The target is a peptidyl-prolyl cis-trans isomerase from Pseudomonadota: MTDSTNNAAAGDELVLPSGVKLTFKKRGTGTQKPTPNSIVEVHYEGTFLDGRVFDSSIKRNEKISFPLNRVIPAWTQALCEMVVGDRAIVFCPSDTAYGARGAGPIPGNTDLVFDVELFDIR

The starting design is a 94-residue minibinder: MSLKNFLEERLFEIMAPYGEEYNNLMIYTIANRAVQYYLKNEGSPEEQAEEFFEIFKEEHGEEYSEEELEELREIIRDAFQDIEEIAEEYERLQ

Structure prediction before any mutation:
Amino acid sequence: MTDSTNNAAAGDELVLPSGVKLTFKKRGTGTQKPTPNSIVEVHYEGTFLDGRVFDSSIKRNEKISFPLNRVIPAWTQALCEMVVGDRAIVFCPSDTAYGARGAGPIPGNTDLVFDVELFDIR
Amino acid sequence: MSLKNFLEERLFEIMAPYGEEYNNLMIYTIANRAVQYYLKNEGSPEEQAEEFFEIFKEEHGEEYSEEELEELREIIRDAFQDIEEIAEEYERLQ
């Protein structure tokens, strides 16, 4: 059964109840969406709101795989709305990312932006 | 299951506790990239870990304190030891 809660087109936005927002840059032709138990293969670039990049697989030209049930909640929620071939800008409120504690180079209470393209689901 | 996927899935489980103390996307990026490095390169786990850490430090070193970098060096060292052990397990299962 296809998910029919929101069938966004390229250029459209999808806002989730948590405040996570996807802005689709490209829509794929696949029909399968990840579940929280999926491992996804992506290119991604993470930035702060001022545009400063804190991590990027794109610069390395190296796709990265992640288990969706072990990443930040924003990623779990967002990737489950995507199909293979989708590329989206994902706005992540801090409480869906690293919260008040932060992590490494990411300060506490910091909203993040990810440019994510989905290449495979397993 | 491919060796790459087997290594990734096992290493993701082993490294999960580090995600609670560090950027969990970074931890899984390290895991995935360590597996890719292992598959493309030769050397002992210690040699591979040090080479990989130097690459990581060049890419991300300004983002972390010296203390954090040393902790990440140890995480990376352990990851390559684990990868070798998991790869040996994979061979026994074939």

The binder's first helix lies across target Ile39 and Pro67, forming salt bridges with target Arg70 and Arg122. Its second helix meets an aromatic patch of the target, including Tyr44, Phe66, Trp75 and Phe114, and reaches target Arg60 and Glu62. All structures and binding outcomes here are computed rather than measured.

## Asn23Gly

Binder Asn23, in the loop before the second helix, packs against target Tyr98 and hydrogen-bonds to it. Does Asn23Gly leave affinity intact? No, predicted affinity actually rises sharply, and the mutation is carried forward.

Glycine only grazes target Tyr98 and Ala103, but its neighbours gain contacts. Binder Glu20 forms a salt bridge with target Arg101, while binder Glu21 and Asn24 hydrogen-bond to the target backbone at Gly104 and Ile72, respectively. A small, flexible residue probably lets this stretch settle closer.

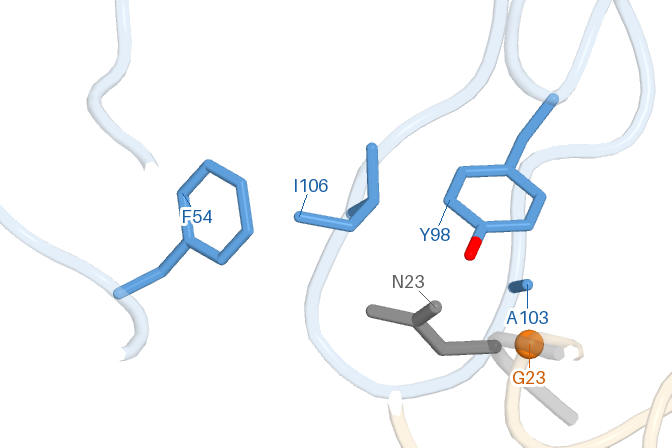
Asn23Gly, with the old side chain in gray, the new residue in orange, and target Phe54, Tyr98, Ala103 and Ile106 in blue. These views use one predicted model apiece and draw its polar contacts as dashes; some don't hold up in repeat predictions, and the text doesn't count them.

## Lys4Gln

Lys4, on the binder's first helix, sits near another positive charge, target Arg122. Would Lys4Gln make the binder better? Probably not; the prediction looks worse, so lysine stays.

Glutamine finds no lasting contact. Binder Glu9 loses a salt bridge to target Arg122, and binder Phe12 comes away from target Ile39. These losses may outweigh any relief from repulsion.

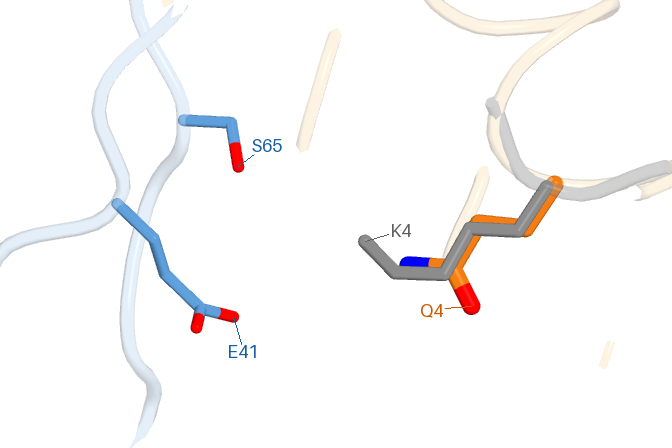
Lys4Gln, shown with target Glu41 and Ser65.

## Thr29Ser

On the second helix, binder Thr29 hydrogen-bonds to target Tyr44 and rests against target Ile64. Would the design bind better or worse after Thr29Ser? Better, according to the prediction, making this the best design so far.

Serine keeps the hydrogen bond and now sits against target Phe66. Shedding threonine's methyl group may let the hydroxyl fit more comfortably in a tight space.

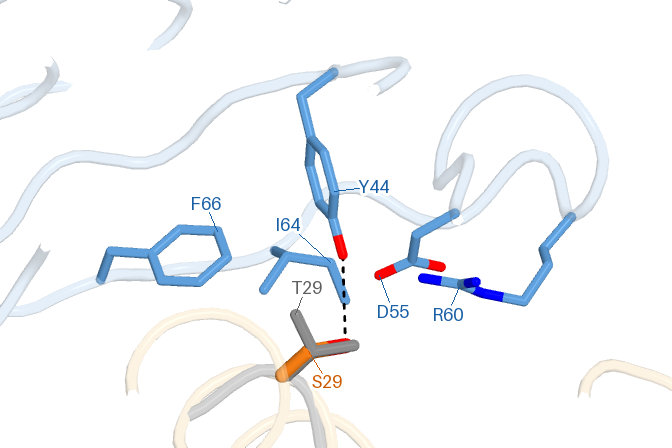
Thr29Ser among target Tyr44, Asp55, Arg60, Ile64 and Phe66.

## Gly23Phe

Back in the loop, binder Gly23 lightly brushes target Tyr98 and Ala103. Would the Gly23Phe variant bind less well than the best design so far? Yes, it is predicted to bind far less well, and glycine is retained.

The variant cannot be placed reliably on the target, so its contacts are unknown. One plausible reading is that the ring obstructs the close approach that glycine allows.

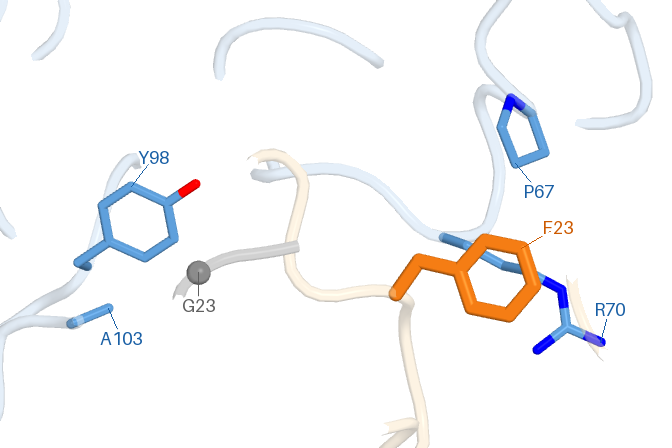
Gly23Phe laid onto the earlier design's pose, with target Pro67, Arg70, Tyr98 and Ala103.

## Tyr28Met

Tyr28, on the binder's second helix, lies against target Phe66, Pro67 and Arg70. Is it true that Tyr28Met would leave binding unaffected? No, binding is expected to rise, and Met28 joins Gly23 and Ser29 in the best design so far.

Methionine touches the same residues. Binder Ala16 and Asn24 now pack against target Arg70, although Asn24 gives up its hydrogen bonds to the target backbone. A flexible hydrophobic chain may follow this surface better than a rigid ring.

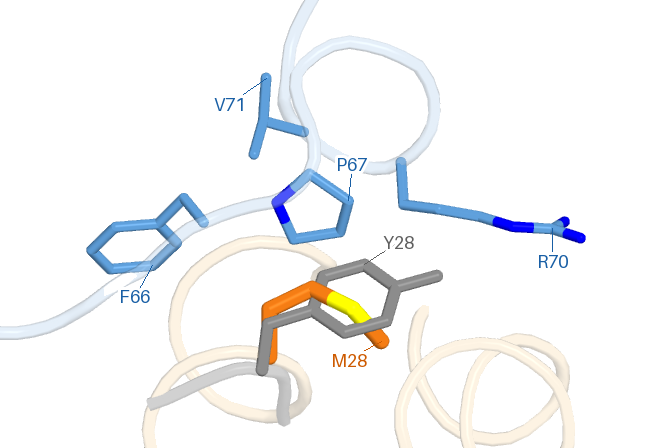
Tyr28Met beside target Phe66, Pro67, Arg70 and Val71.

## Glu21Val

Near the end of the first helix, binder Glu21 makes a backbone-to-backbone hydrogen bond with target Gly104. How would Glu21Val change engagement with the target? It leaves modelled engagement about the same and is not adopted.

Valine makes the same bond, which suggests that the backbone matters more here than the side chain's charge.

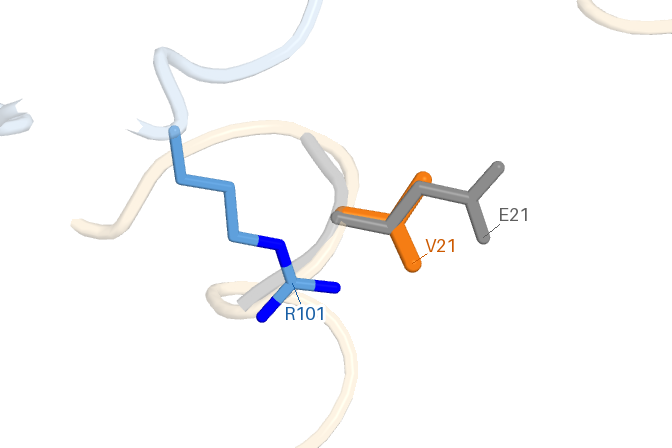
Glu21Val, shown with target Arg101.

## Glu20Asp

Next door, binder Glu20 lies along target Arg101 and forms a salt bridge with it. Does Glu20Asp preserve affinity? Yes, predicted affinity is essentially intact, though with no gain, glutamate stays.

The shorter aspartate only skims target Arg101 and Gly102. The salt bridge therefore seems to contribute little, as often happens when water competes for the charges.

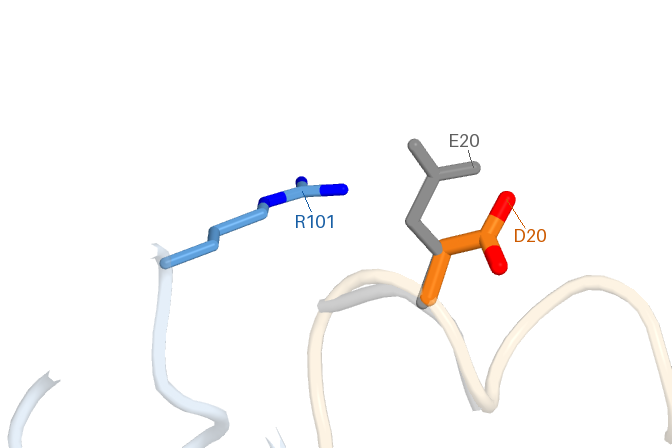
Glu20Asp near target Arg101.

## Glu8Leu

Earlier in the first helix, binder Glu8 forms a salt bridge with target Arg122. Would Glu8Leu improve the binder? Probably not; it looks far worse in the prediction and is set aside.

Leucine makes only glancing contact with target Ser65. Binder Phe12 also loses target Ile39, and binder Ser29 loses target Phe66. The charge pair may help hold the wider interface in position.

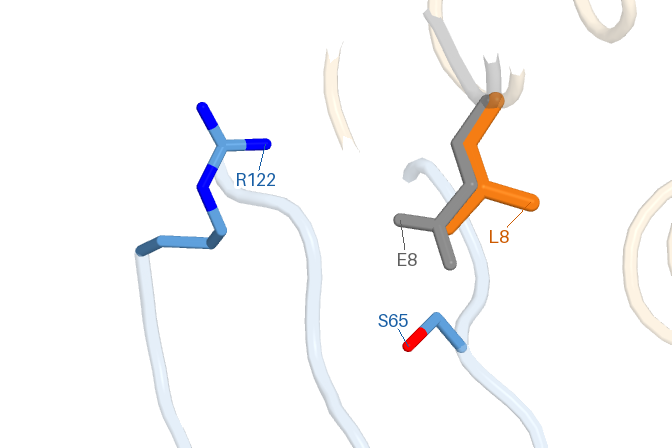
Glu8Leu with target Ser65 and Arg122.

## Arg33Tyr

Binder Arg33, on the second helix, contacts target Arg60, Glu62 and Ile64, pairing with the glutamate despite the nearby positive charge. Would binding be better or worse after Arg33Tyr? Worse, apparently, in the model, so arginine remains.

Tyrosine still packs against target Arg60 and Ile64, and hydrogen-bonds to the backbone of target Glu62. Binder Lys40 and Glu59 gain salt bridges to target Glu62 and Arg60, respectively. These seem not to repay the loss of both the original salt bridge and binder Ser29's hydrogen bond to target Tyr44.

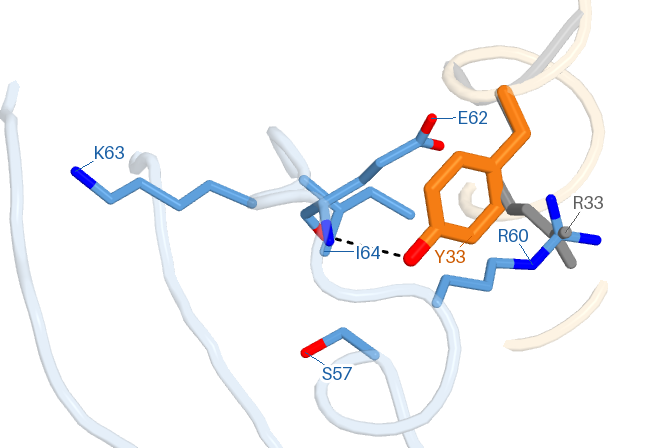
Arg33Tyr among target Ser57, Arg60, Glu62, Lys63 and Ile64.

## Glu21Tyr

Binder Glu21 holds target Gly104 through its backbone. Would Glu21Tyr bind less well than the best design so far? No, it is predicted to bind about as well, and glutamate is kept.

The backbone hydrogen bond persists with tyrosine, as it does with valine. This first-helix position appears to accept very different side chains.

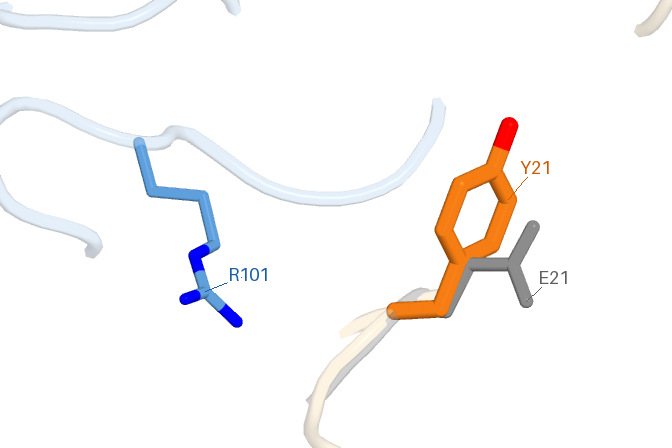
Glu21Tyr, shown with target Arg101.

## Gly23Tyr

With no side chain, binder Gly23 makes only faint contact from its loop with target Tyr98 and Ala103. Is binding unaffected by Gly23Tyr? No, computed binding drops steeply, and glycine stays.

Tyrosine hydrogen-bonds to target Asp55 and presses against target Tyr98, Ala103 and Pro105. However, binder Glu20 loses target Arg101, and binder Glu21 loses its backbone bond to target Gly104. As with phenylalanine, bulk probably displaces this stretch: a residue can gain contacts while the design as a whole suffers.

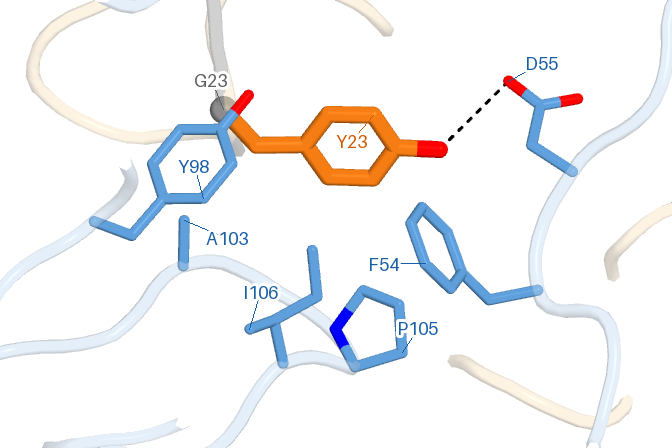
Gly23Tyr among target Phe54, Asp55, Tyr98, Ala103, Pro105 and Ile106.

## His60Tyr

On the third helix, binder His60 leans against target Asp55. What would His60Tyr do to engagement? It leaves predicted engagement much as it is, so histidine remains.

Tyrosine keeps that contact and adds hydrogen bonds to target Asp55 and Arg60. These may simply replace bonds to water, bringing little net benefit.

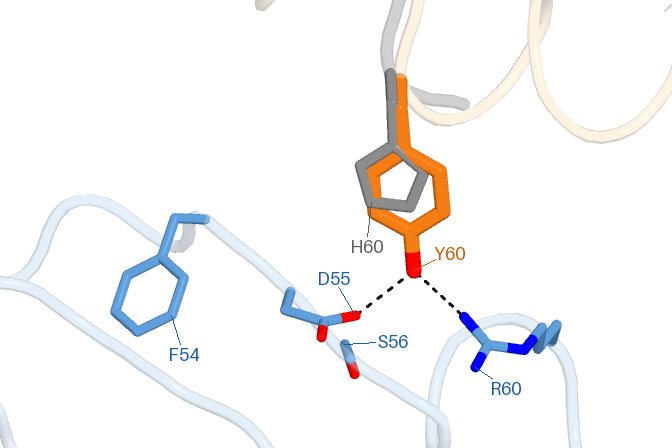
His60Tyr beside target Phe54, Asp55, Ser56 and Arg60.

## Asn32Ser

Binder Asn32, on the second helix, touches target Ile64 and Ser65 and hydrogen-bonds to the latter's backbone. Does Asn32Ser leave affinity intact? Yes, modelled affinity holds steady, but the mutation is not carried forward.

Serine keeps both the packing and the hydrogen bond at target Ser65, which binder Phe12 now touches too. That may be enough to cover the lost contact with target Ile64.

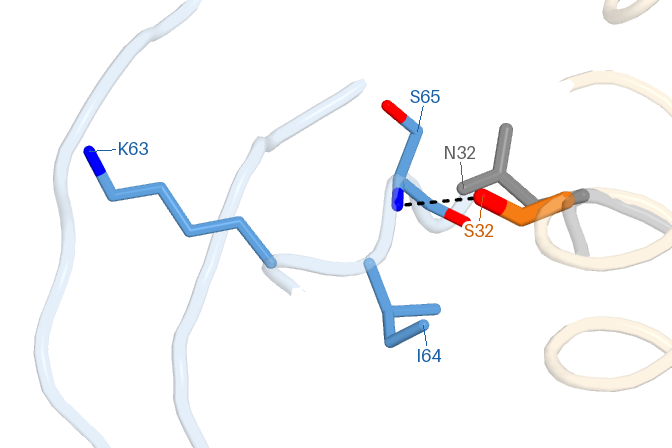
Asn32Ser alongside target Lys63, Ile64 and Ser65.

## Glu8Met

Glu8 links the binder's first helix to target Arg122 through their opposite charges. Would Glu8Met make a better binder? Probably not; predicted binding is weaker, and glutamate stays.

Methionine settles against target Ser65 but cannot form the salt bridge. The other contacts survive, which may explain why it costs less than leucine.

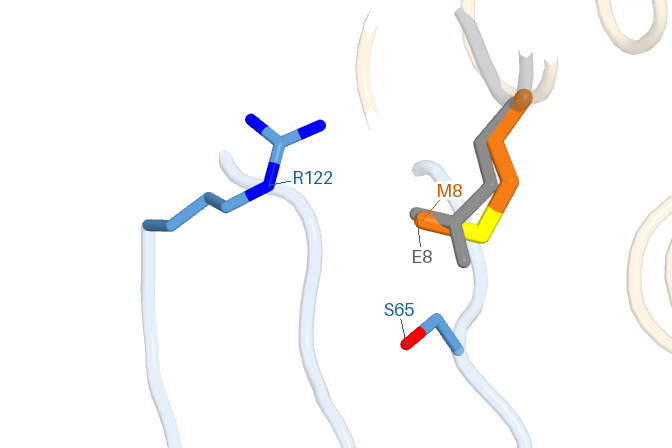
Glu8Met with target Ser65 and Arg122.

## Ser29Ile

From the second helix, binder Ser29 hydrogen-bonds to target Tyr44 and touches target Phe66. Would the design bind better or worse after Ser29Ile? Much worse, the prediction suggests, so serine is retained.

Isoleucine contacts both rings but has no hydroxyl to offer, and binder Asn24 loses its backbone hydrogen bond to target Tyr98. With serine ahead of threonine and isoleucine far behind serine, this spot seems to favor a small polar group despite its aromatic surroundings.

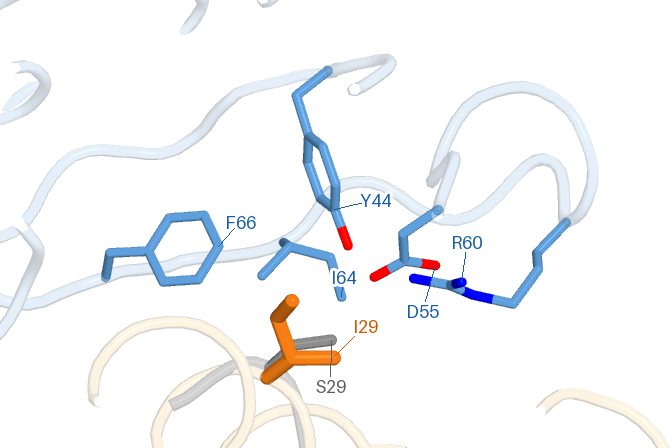
Ser29Ile among target Tyr44, Asp55, Arg60, Ile64 and Phe66.

## Met26Arg

Met26, on the binder's second helix, only just reaches target Asp55 and Tyr98. Would Met26Arg bind less well than the best design so far? No, it is expected to bind about as well, and methionine stays.

Arginine forms a salt bridge with target Asp55 and hydrogen-bonds to the backbone of target Phe54. Meanwhile, binder Glu59 and His60 lose their packing against target Arg60 and Asp55, so gains and losses may cancel.

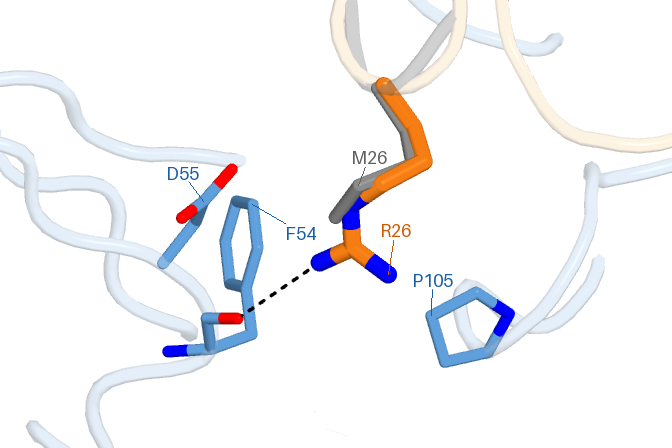
Met26Arg near target Phe54, Asp55 and Pro105.

## Glu63Asp

Binder Glu63, on the third helix, rests on target Pro105. Is it true that Glu63Asp would leave binding unaffected? Yes, predicted binding is essentially the same, and the mutation is not taken up.

Aspartate still reaches the proline, so the extra length of glutamate appears unnecessary.

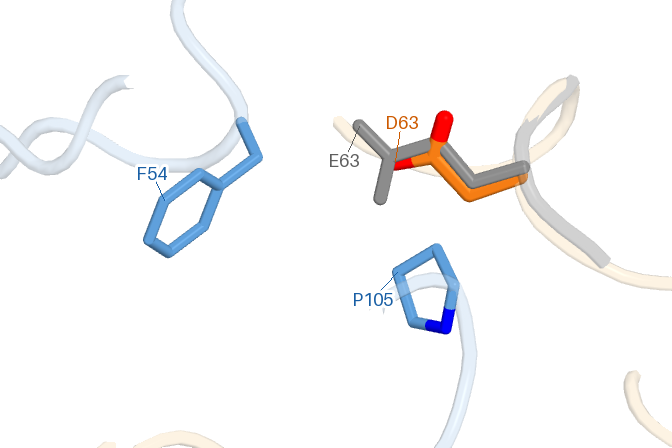
Glu63Asp with target Phe54 and Pro105.

## Glu8Arg

On the first helix, binder Glu8 offers a negative charge to target Arg122. How would Glu8Arg change engagement? It greatly weakens modelled engagement, and glutamate is kept.

The new arginine hydrogen-bonds to target Ser65 but brings a like charge near target Arg122, which now pairs with binder Glu9. As with leucine, binder Phe12 and Ser29 lose target Ile39 and Phe66. Repulsion probably compounds the loss of the original salt bridge.

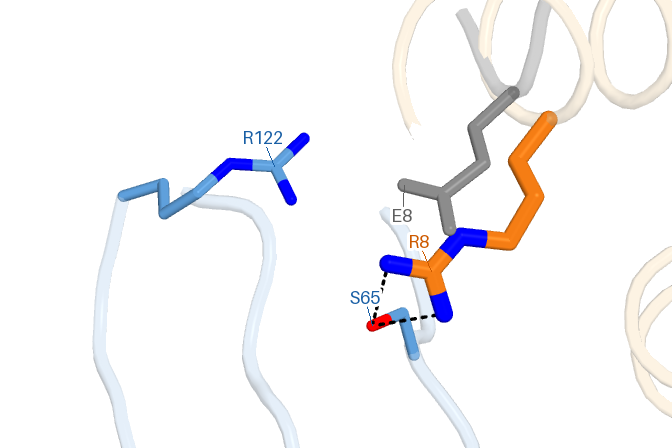
Glu8Arg with target Ser65 and Arg122.

## What this target wants

The best design overall combines Asn23Gly/Tyr28Met/Thr29Ser and is predicted to bind far better than the start, with a confidently modelled interface: MSLKNFLEERLFEIMAPYGEEYGNLMIMSIANRAVQYYLKNEGSPEEQAEEFFEIFKEEHGEEYSEEELEELREIIRDAFQDIEEIAEEYERLQ

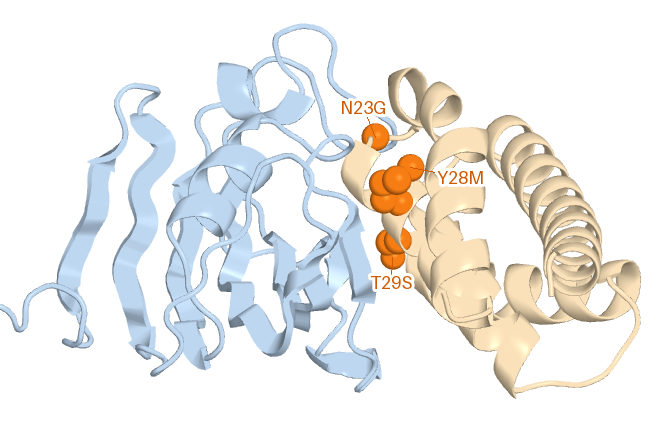
The whole final complex, with the target in pale blue, the binder in pale orange and the side chains that differ from the start as orange spheres.

The predictions favor glycine at binder position 23, flexible methionine at 28 against target Phe66, Pro67 and Arg70, and a small hydroxyl side chain at 29 for target Tyr44. They also favor keeping binder Glu8 opposite target Arg122, since leucine, methionine and arginine all fall short. On thinner evidence, they prefer binder Arg33 to tyrosine near target Glu62, and binder Lys4 to glutamine. Binder Phe12 and Leu25 supply hydrophobic packing in the model, though no mutation tests them.

Binder positions 20, 21, 26, 32, 60 and 63 tolerate the substitutions tried, and extra polar contacts at 26 or 60 bring no clear predicted gain. The changes the predictions most strongly discourage are an aromatic ring at 23, a bulky hydrophobic residue at 29, and removing or reversing the negative charge at 8.